# Antibody variants against a stage 0 sporulation protein A homolog

Target, a stage 0 sporulation protein A homolog from Bacillota: MNSEKKSQLKKILVVDDEDIIRDLMGEILTLLGYEPILCGSPVDSIQLYLERHDEISLIFIDMIMPEISGRQLFDEFMKIDPTKKVIVLSGYSMEHETQKLLEDGVSAFVQKPVSIKELSKIISENIG

Starting antibody Fv, numbered sequentially along each chain: VH: EVKLEESGGGLVQPGGSMKLSCVASRFKFKFINMNWVRQSPEKGLEWVAQIRYESQDYATHYAESVKGRFTISRDDSKSSVYLQMNNLRAEDTGIYYCTGTTGLNWGQGTLVTVSA VL: DIVMTQAAPSVPVTPGESVSISCRSSKSVLSIDGFNFLYWFLQRPGQSPQLLIYRASDRESGVPDRFSGSGSGTAFTLRISRVEAEDVGVYYCMQELEGRWTFGAGTKLELK

Predicted starting complex, target first:
């Protein structure tokens, strides 16, 4: 793959405050042929999204993060650019909140721990 | 608004079989765990079965009272969940509801009467 | 299975009074993540169950703030302040630990 084709890779934003999960997502997304944009701070991700939303093809957000919940982050992202699809990463204990988000416009849900097979399927169904 | 609609209930003799259906609308059904819950005057609400969504391998769980006799299944392309009930007993009589994760949305129920 | 016990089968109440409905579980319903998988439902006469409280204390959207849930582990309480006529019905607690649901037998709230 030459550098010109690499610069055309679709960009996927990942917001997760846990370094290990965020780095794993980055490795998987790269393996699948996407360019990950990794953000460990949900508060900082709002500014990042404001500035770069035009470049972003798909968003992953974690449900539980310090300072700002996945629900709050989704709402802020929809205020900035509602045209981008959001996928939520969630644990079993957050099923109620995840169902409410799916009803309110979140595109898909991935239960942690994530797998390459599941991520590949969800991305192919949602990436624009 | 999310809507769930059960069907397939009726009168059946002990030992008989029946299949219930539930159709969801305005729902991202394929990401939702689905449950059947029944209600009788003697026992009130009683959970019957659950089927989880595709990423959890459509795993199923059953109440001990129905294990081996009832089978829950789903068809995500039709936004539907089913309950196949075999070897029915009088104590299976009741109103059968389908409901999603955490009981947020319920249908109106379908009546199953098991009587000789 | 985890047994859910609602000791009172019915509670008479006068409109405007406050009441509490108790629920106990045979095992802790506290998840490893620190959430109580305990739910309260109201079933009004002739209607399907309605979710009131999830995770023991979180009120579902649209549920009046006169409904509150409390408790942890094995003992839980639903409190209804300033009871209104529309609150009449059967209240069920339910646990959802590890995907297996069990309900209490219900507590009927009746107007005196």
């Amino acid at each position: 793959m030459n550098s010109e084709k690499k610069s055309q890779l679709k960009k996927i934003l990942v917001v997760d405050d846990e370094d290990i999960i965020r780095d794993l997502m980055g490795e998987i997304l790269t393996l699948l042929g996407y360019e990950p944009i990794l953000c460990g701070s949900p508060v900082d991700s709002i500014q990042l999204y404001l500035e770069r939303h035009d470049e972003i093809s798909l968003i992953f957000i974690d449900m539980i993060m310090p300072e700002i919940s996945g629900r709050q982050l989704f709402d802020e992202f929809m205020k900035i650019d509602p045209t981008k699809k959001v996928i939520v990463l969630s644990g079993y204990s957050m099923e109620h909140e995840t169902q409410k988000l799916l009803e309110d416009g979140v595109s898909a849900f991935v239960q942690k721990p994530v797998s390459i097979k599941e991520l590949s399927k969800i991305i192919s169904e949602n990436i624009g | 608004e999310v809507k769930l609609e059960e069907s397939g209930g009726g009168l059946v003799q002990p030992g008989g079989s029946m299949k219930l259906s539930c159709v969801a609308s305005r729902f991202k059904f394929k990401f939702i765990n689905m449950n059947w819950v029944r209600q009788s005057p003697e026992k009130g609400l009683e959970w019957v079965a659950q089927i989880r969504y595709e990423s959890q391998d459509y795993a199923t769980h059953y109440a001990e009272s129905v294990k081996g006799r009832f089978t829950i299944s789903r068809d995500d392309s039709k936004s539907s969940v089913y309950l196949q009930m075999n070897n029915l007993r009088a104590e299976d009589t009741g109103i059968y509801y389908c409901t999603g994760t955490t009981g947020l949305n319920w249908g109106q129920g379908t009546l199953v009467t098991v009587s000789a | 299975d985890i047994v859910m016990t609602q000791a009172a089968p019915s509670v008479p109440v006068t409109p405007g009074e406050s009441v509490s409905i108790s629920c106990r579980s045979s095992k802790s319903v506290l998840s490893i993540d620190g959430f109580n998988f305990l739910y309260w439902f109201l079933q009004r006469p002739g209607q399907s169950p309605q979710l009131l409280i999830y995770r023991a204390s979180d009120r579902e959207s649209g549920v009046p703030d006169r409904f509150s849930g409390s408790g942890s582990g094995t003992a839980f309480t639903l409190r209804i302040s300033r009871v209104e006529a529309e609150d009449v019905g059967v209240y069920y607690c339910m646990q959802e630990l590890e995907g297996r649901w069990t309900f209490g037998a219900g507590t009927k709230l009746e107007l005196k």

All structures and effects described here are computed predictions, and none has been confirmed by experiment.

## Heavy-chain Q56L + light-chain D33Q

This mutant is a poorer predicted binder than the starting design. Heavy-chain Gln56, in CDR-H2, hydrogen-bonds to target Gln111, and light-chain Asp33, in CDR-L1, to target Ser93. Leucine cannot make such a side-chain bond, and glutamine lacks aspartate's charge. The mutant cannot be placed reliably on the target, so its contacts are unknown. The starting design remains the template for further changes.

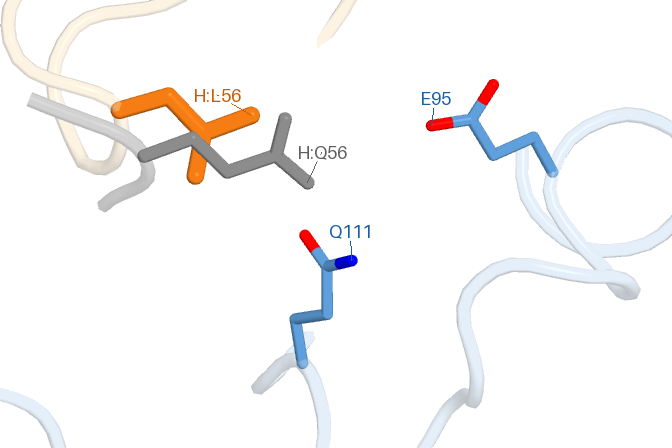
Heavy-chain Q56L near target Glu95 and Gln111, with the old side chain in gray, the new one in orange and target residues in blue. In every panel, a dashed line is a polar contact in that particular model; a bond that most other predictions lack is treated as absent in the text.

## Heavy-chain F31Y + light-chain E60Y

The calculation disfavors this pair, and the template stands. Heavy-chain Phe31, in CDR-H1, rests against target Leu102, Ala108 and Ile122, a nonpolar patch that may not suit a hydroxyl. Light-chain Glu60, in CDR-L2, hydrogen-bonds to target His96 and forms a salt bridge with Lys100, which neutral tyrosine cannot reproduce. Either change could be responsible, as no dependable model of the complex emerges.

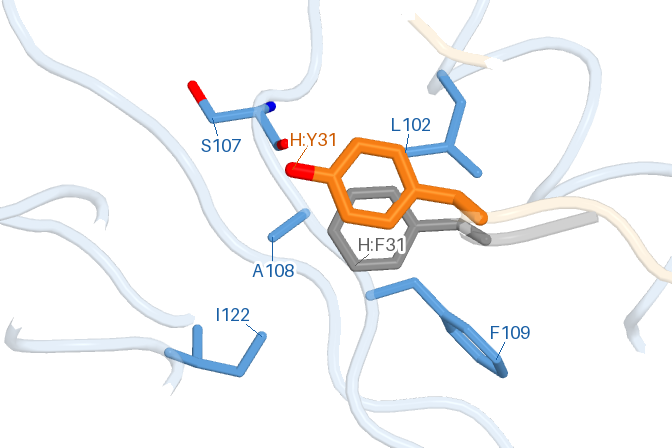
Heavy-chain F31Y, overlaid on the template's pose, with target Leu102, Ser107, Ala108, Phe109 and Ile122.

## Light-chain S31N + Y54I

Together these changes are predicted to improve binding, and both enter the template. Light-chain Ser31 has no stable contact, whereas the longer asparagine hydrogen-bonds to target Ser93. At framework position 54, isoleucine lies against target His96 as tyrosine did.

Elsewhere, heavy-chain Leu104 reaches target His96 and light-chain Ser61 bonds to target Lys100. These gains seem to outweigh a lost salt bridge between heavy-chain Arg52 and target Glu95.

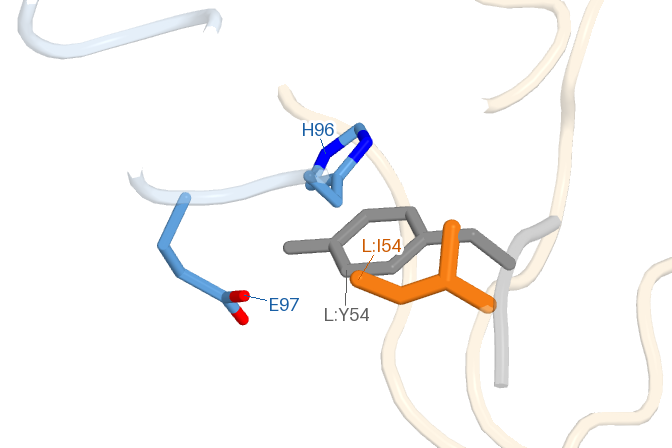
Light-chain Y54I beside target His96 and Glu97.

## Heavy-chain K30R + light-chain F35Y

The calculation favors this mutant, which becomes the template. Arginine at heavy-chain position 30 preserves lysine's salt bridge with target Glu125, although it also approaches the positive Lys121. Light-chain Phe35 touches target Ile64 and Ser93, while tyrosine covers Ser93 and Met94, whose flexible nonpolar side chain suits an aromatic face. Heavy-chain Arg52 also recovers its salt bridge with target Glu95. The benefit cannot be assigned to either change alone.

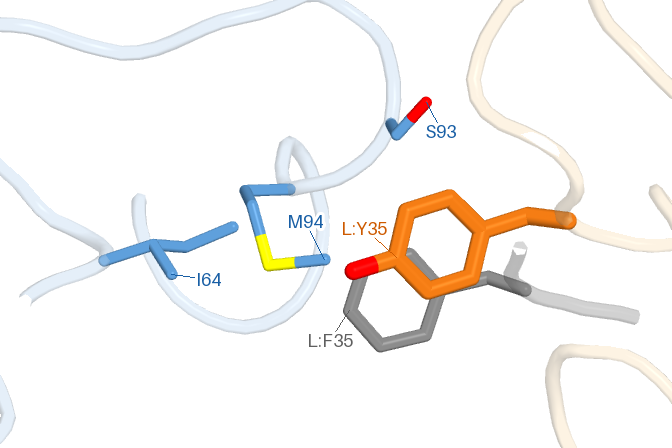
Light-chain F35Y with target Ile64, Ser93 and Met94.

## Light-chain N31G + E96M

These changes are predicted to be damaging and are dropped. Methionine at light-chain position 96, in CDR-L3, removes a negative charge near target Glu95 but finds no lasting contact. Glycine at position 31 gives up the hydrogen bond to target Ser93, and light-chain Tyr35 loses target Met94. A looser hold on this target loop may cost more than the relief of repulsion returns.

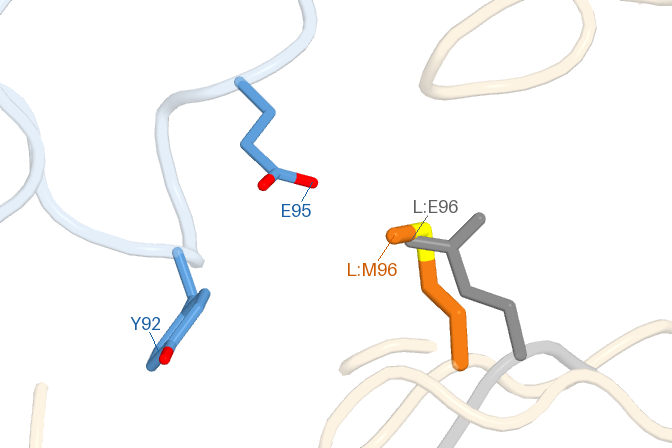
Light-chain E96M near target Tyr92 and Glu95.

## Heavy-chain L104M + light-chain D33S

This combination is predicted to impair binding, so the template is retained. In CDR-H3, methionine covers the same target residues as heavy-chain Leu104: His96, Gln99 and Lys100. Serine at light-chain position 33, however, only grazes target Ser93, to which aspartate was hydrogen-bonded.

Light-chain Asn31 also loses its bond to target Ser93, light-chain Tyr35 leaves Met94, and heavy-chain Thr102 no longer bonds to His96. The pattern suggests that Asp33 helps seat CDR-L1, though the methionine may contribute to the loss.

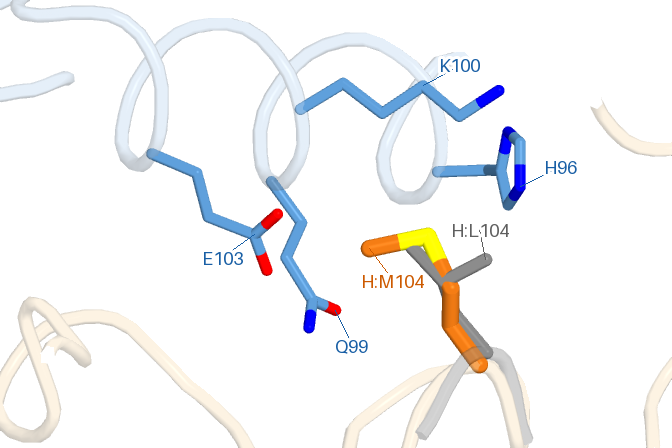
Heavy-chain L104M with target His96, Gln99, Lys100 and Glu103.

## Heavy-chain I32L + L104Q

The pair is predicted to be tolerated, with no clear gain, and is not carried forward. Leucine at heavy-chain position 32 meets target Gln99 just as its isomer does. Glutamine at 104 keeps only target His96, giving up Gln99 and Lys100. Light-chain Ser61 also loses its bond to target Lys100, and light-chain Asp58 nears the like-charged target Glu97. The contacts do not explain why these apparent losses cost so little.

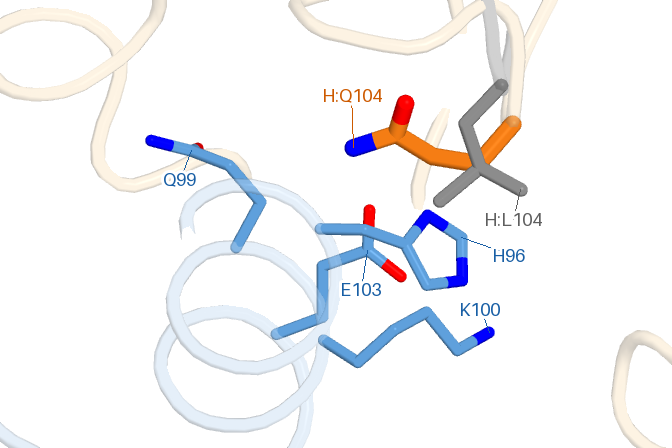
Heavy-chain L104Q with target His96, Gln99, Lys100 and Glu103.

## Light-chain D33F + F37V

This mutant is a much poorer predicted binder and is discarded. In the template, light-chain Asp33 hydrogen-bonds to target Ser93, and Phe37 lies against target Tyr92 and Ser93. Phenylalanine at 33 cannot accept that bond, and valine at 37 has far less reach than a ring. Weakening both holds on one loop may be why no reliable binding arrangement is found.

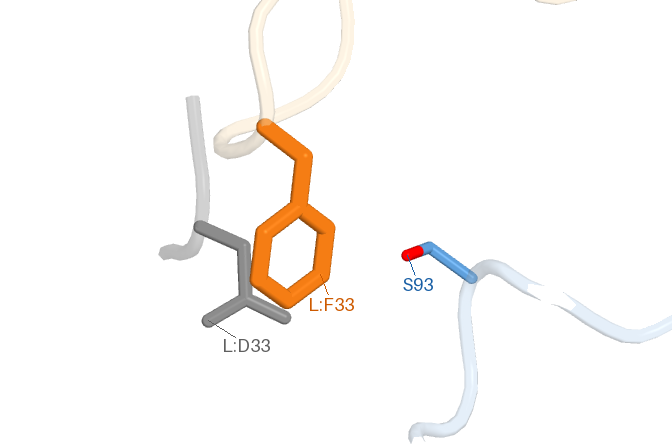
Light-chain D33F near target Ser93.

## Heavy-chain T101Q + light-chain E60S

The calculation strongly disfavors these changes, and neither is kept. Heavy-chain Thr101, in CDR-H3, sits against target Glu95, where a longer glutamine might be crowded. Serine at light-chain position 60 lacks the length and charge with which glutamate engages target His96 and Lys100. Both explanations are tentative because the mutant's position on the target is uncertain.

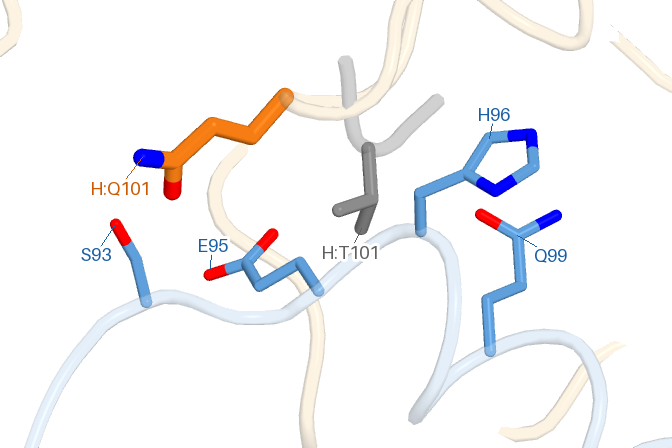
Heavy-chain T101Q with target Ser93, Glu95, His96 and Gln99.

## Heavy-chain F31W + light-chain F37L

Here the changes are predicted to impair binding, leaving the template as it was. Tryptophan at heavy-chain position 31 occupies the same patch as phenylalanine, formed by target Leu102, Ala108, Phe109 and Ile122. Leucine at light-chain position 37 no longer holds target Tyr92 or Ser93. The missing light-chain ring is the more visible cause, although tryptophan's bulk may carry its own cost.

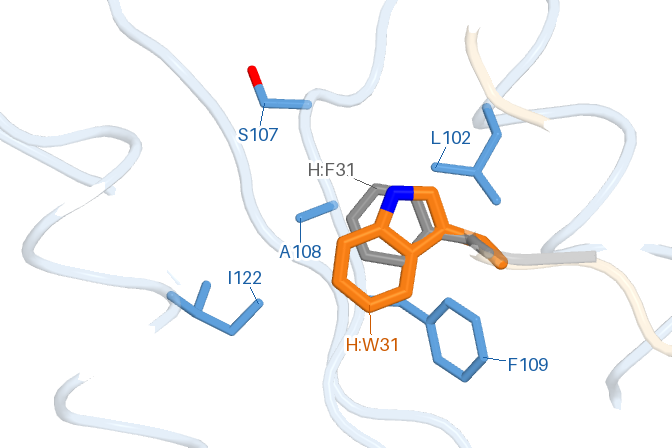
Heavy-chain F31W with target Leu102, Ser107, Ala108, Phe109 and Ile122.

## Heavy-chain N105I + light-chain D33E

This mutant is disfavored by the calculation and set aside. Asparagine and isoleucine at heavy-chain position 105, in CDR-H3, both merely brush target Gln99 and Glu103. Glutamate at light-chain position 33 keeps aspartate's hydrogen bond to target Ser93. The contacts therefore offer no explanation, though a nonpolar group in polar surroundings or a more flexible acid could be unfavorable.

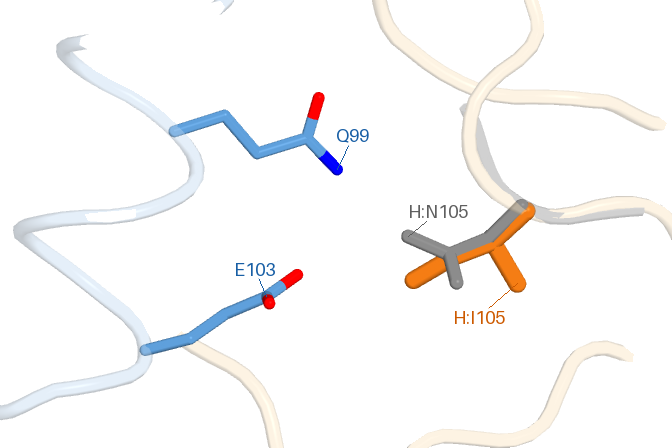
Heavy-chain N105I near target Gln99 and Glu103.

## Heavy-chain N33Q + S55A

These changes are predicted to be advantageous and pass into the template. Heavy-chain Asn33, in CDR-H1, scarcely reaches target Glu95 in the preceding template, whereas glutamine, one methylene longer, hydrogen-bonds to it. Alanine at 55, in CDR-H2, surrenders serine's bond to target Glu118 and only skims that residue and Gln111.

Heavy-chain Tyr53 now also leans on target Glu95 and bonds to it, and light-chain Asp33 fits more closely against target Ser93. Surrounding Glu95 with hydrogen-bond donors appears to be worth more than the bond to Glu118.

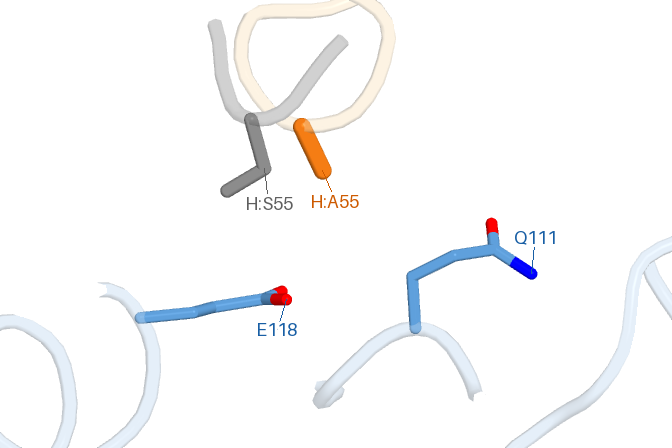
Heavy-chain S55A near target Gln111 and Glu118.

## Heavy-chain Q56D + T102N

The result is a better predicted binder, which becomes the template. Aspartate at heavy-chain position 56 retains glutamine's hydrogen bond to target Gln111 and also contacts and bonds to Tyr92, whose hydroxyl is a natural partner for a carboxylate. Asparagine at 102, in CDR-H3, loses threonine's bond to target His96 and touches His96 and Glu95 only lightly.

Heavy-chain Arg52 settles against target Tyr92, and heavy-chain Asn105 bonds to target Gln99 as Thr101 loses its packing there. The new contacts with Tyr92 plausibly account for the gain, though neither change is tested alone.

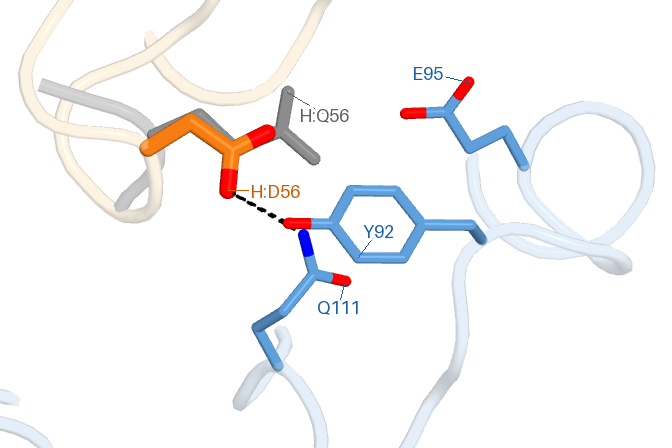
Heavy-chain Q56D with target Tyr92, Glu95 and Gln111.

## Light-chain F37G + I54M

This pair is predicted to be severely damaging and is not adopted. Methionine at light-chain position 54 keeps isoleucine's contact with target His96, but glycine at 37 leaves nothing to replace the ring against target Ser93. Light-chain Asn31 and Tyr35 also lose target Ser93 and Met94, respectively, suggesting that Phe37 supports its neighbors in CDR-L1. A new backbone bond from heavy-chain Thr101 to target Gln99 and less repulsion between light-chain Glu96 and target Glu95 do not compensate.

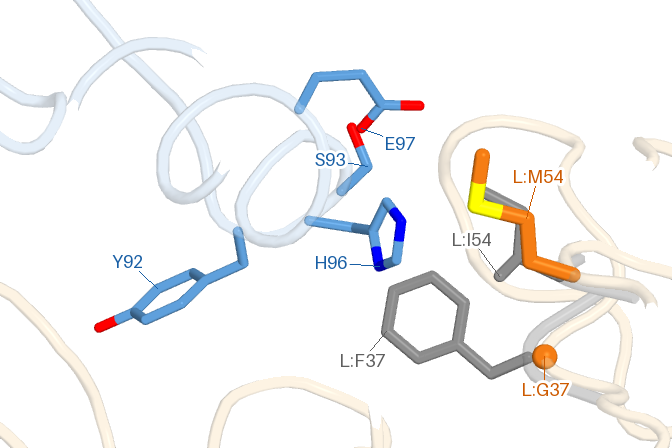
Light-chain I54M and F37G with target Tyr92, Ser93, His96 and Glu97.

## Heavy-chain F27I + light-chain E60D

The calculation favors these changes, and both join the template. Heavy-chain position 27, in CDR-H1, stays peripheral: phenylalanine grazes target Glu103, and isoleucine grazes Gln99. Aspartate at light-chain position 60 preserves both the hydrogen bond to target His96 and the salt bridge with Lys100. A shorter acid may lose less freedom on binding, but the contacts themselves do not account for the gain.

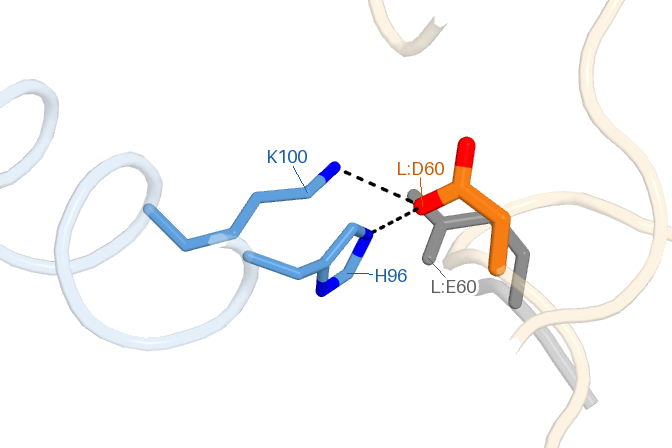
Light-chain E60D with target His96 and Lys100.

## Heavy-chain I32L + light-chain D60S

This mutant is predicted to impair binding greatly, so the template stays. Leucine at heavy-chain position 32 still rests on target Gln99. Serine at light-chain position 60 loses the salt bridge with target Lys100 and the bond to His96, which it now hardly reaches. Heavy-chain Thr101, Leu104 and Asn105 also lose interactions with target Gln99. Because I32L appeared earlier in a tolerated pair, removal of the acid is the likelier cause.

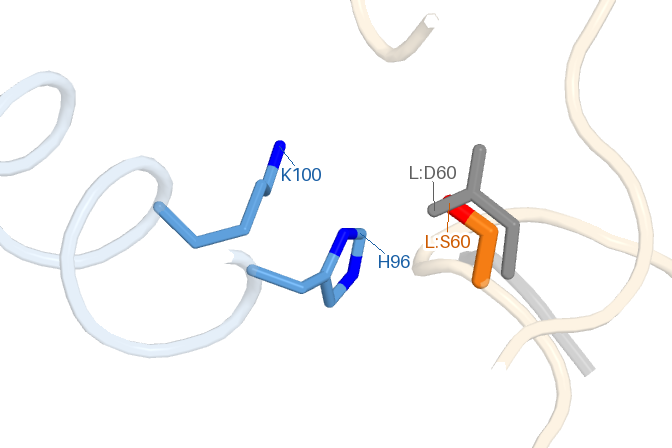
Light-chain D60S with target His96 and Lys100.

## Heavy-chain I27D + F31M

Both changes are left behind, as the mutant is a far poorer predicted binder. Aspartate at heavy-chain position 27 loses isoleucine's faint contact with target Gln99. Methionine at 31 keeps target Leu102, Ala108 and Phe109 and bonds through its backbone to Gln99, but no longer reaches Ile122. A flexible chain may fill this patch less well than a ring.

Heavy-chain Thr101 and Asn105 lose their hydrogen bonds to target Gln99, though Thr101 now packs there. A new salt bridge between heavy-chain Arg26 and target Glu103 does not offset the losses.

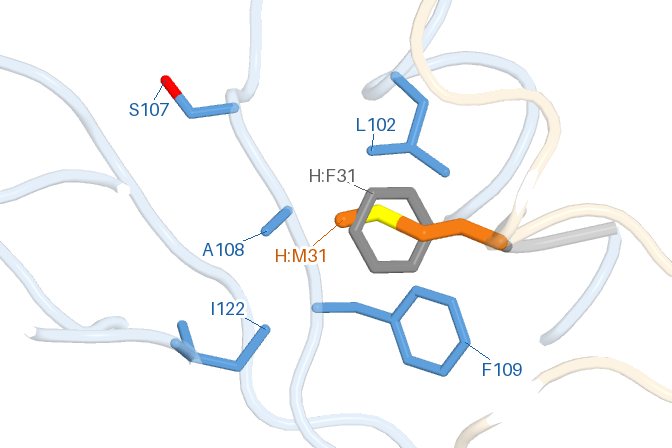
Heavy-chain F31M with target Leu102, Ser107, Ala108, Phe109 and Ile122.

## The final design

The best design carries heavy-chain F27I + K30R + N33Q + S55A + Q56D + T102N and light-chain S31N + F35Y + Y54I + E60D. It is a far better predicted binder than the starting antibody, and its interface is modelled with confidence.

Final sequence: VH: EVKLEESGGGLVQPGGSMKLSCVASRIKFRFIQMNWVRQSPEKGLEWVAQIRYEADDYATHYAESVKGRFTISRDDSKSSVYLQMNNLRAEDTGIYYCTGTNGLNWGQGTLVTVSA VL: DIVMTQAAPSVPVTPGESVSISCRSSKSVLNIDGYNFLYWFLQRPGQSPQLLIIRASDRDSGVPDRFSGSGSGTAFTLRISRVEAEDVGVYYCMQELEGRWTFGAGTKLELK

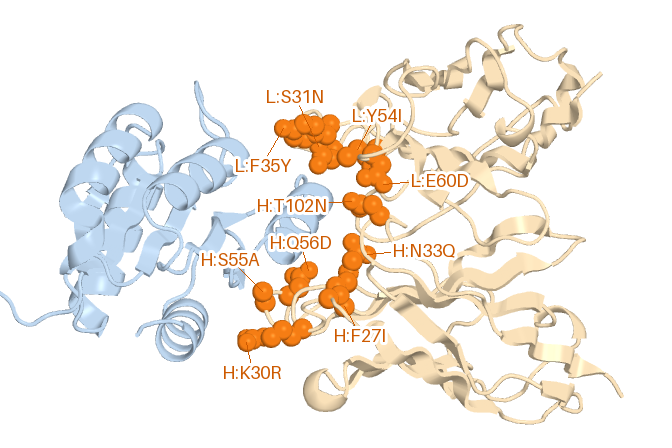
The final complex, with the target in pale blue, the antibody in pale orange and side chains that differ from the start as orange spheres.

## What the target wants from a binder

Since every mutant combines changes, the preferences at single positions are inferences.

On the target loop from Tyr92 to Met94, the predictions favor short polar side chains backed by aromatic rings. Light-chain Asn31 and Asp33 hydrogen-bond to target Ser93, light-chain Tyr35 and Phe37 cover the loop, and heavy-chain Asp56 bonds to target Tyr92.

Along the adjoining target helix, they favor complementary charges and hydrogen bonds. Target Glu95 takes heavy-chain Gln33, Arg52 and Tyr53, and target Gln99 takes heavy-chain Thr101 and Asn105. Target His96 and Lys100 call for an acid at light-chain position 60, with aspartate in the best design, while target Glu97 pairs with light-chain Arg55.

For the nonpolar patch of target Leu102, Ala108, Phe109 and Ile122, the predictions favor phenylalanine at heavy-chain position 31. Beside it, heavy-chain Arg30 pairs with target Glu125, and heavy-chain Glu54 with target Lys121.

The calculations argue against shrinking light-chain Phe37, replacing light-chain Asp33, removing the charge at light-chain position 60, or exchanging heavy-chain Phe31, even for another ring. Every mutant containing such a change is a poorer predicted binder than its template.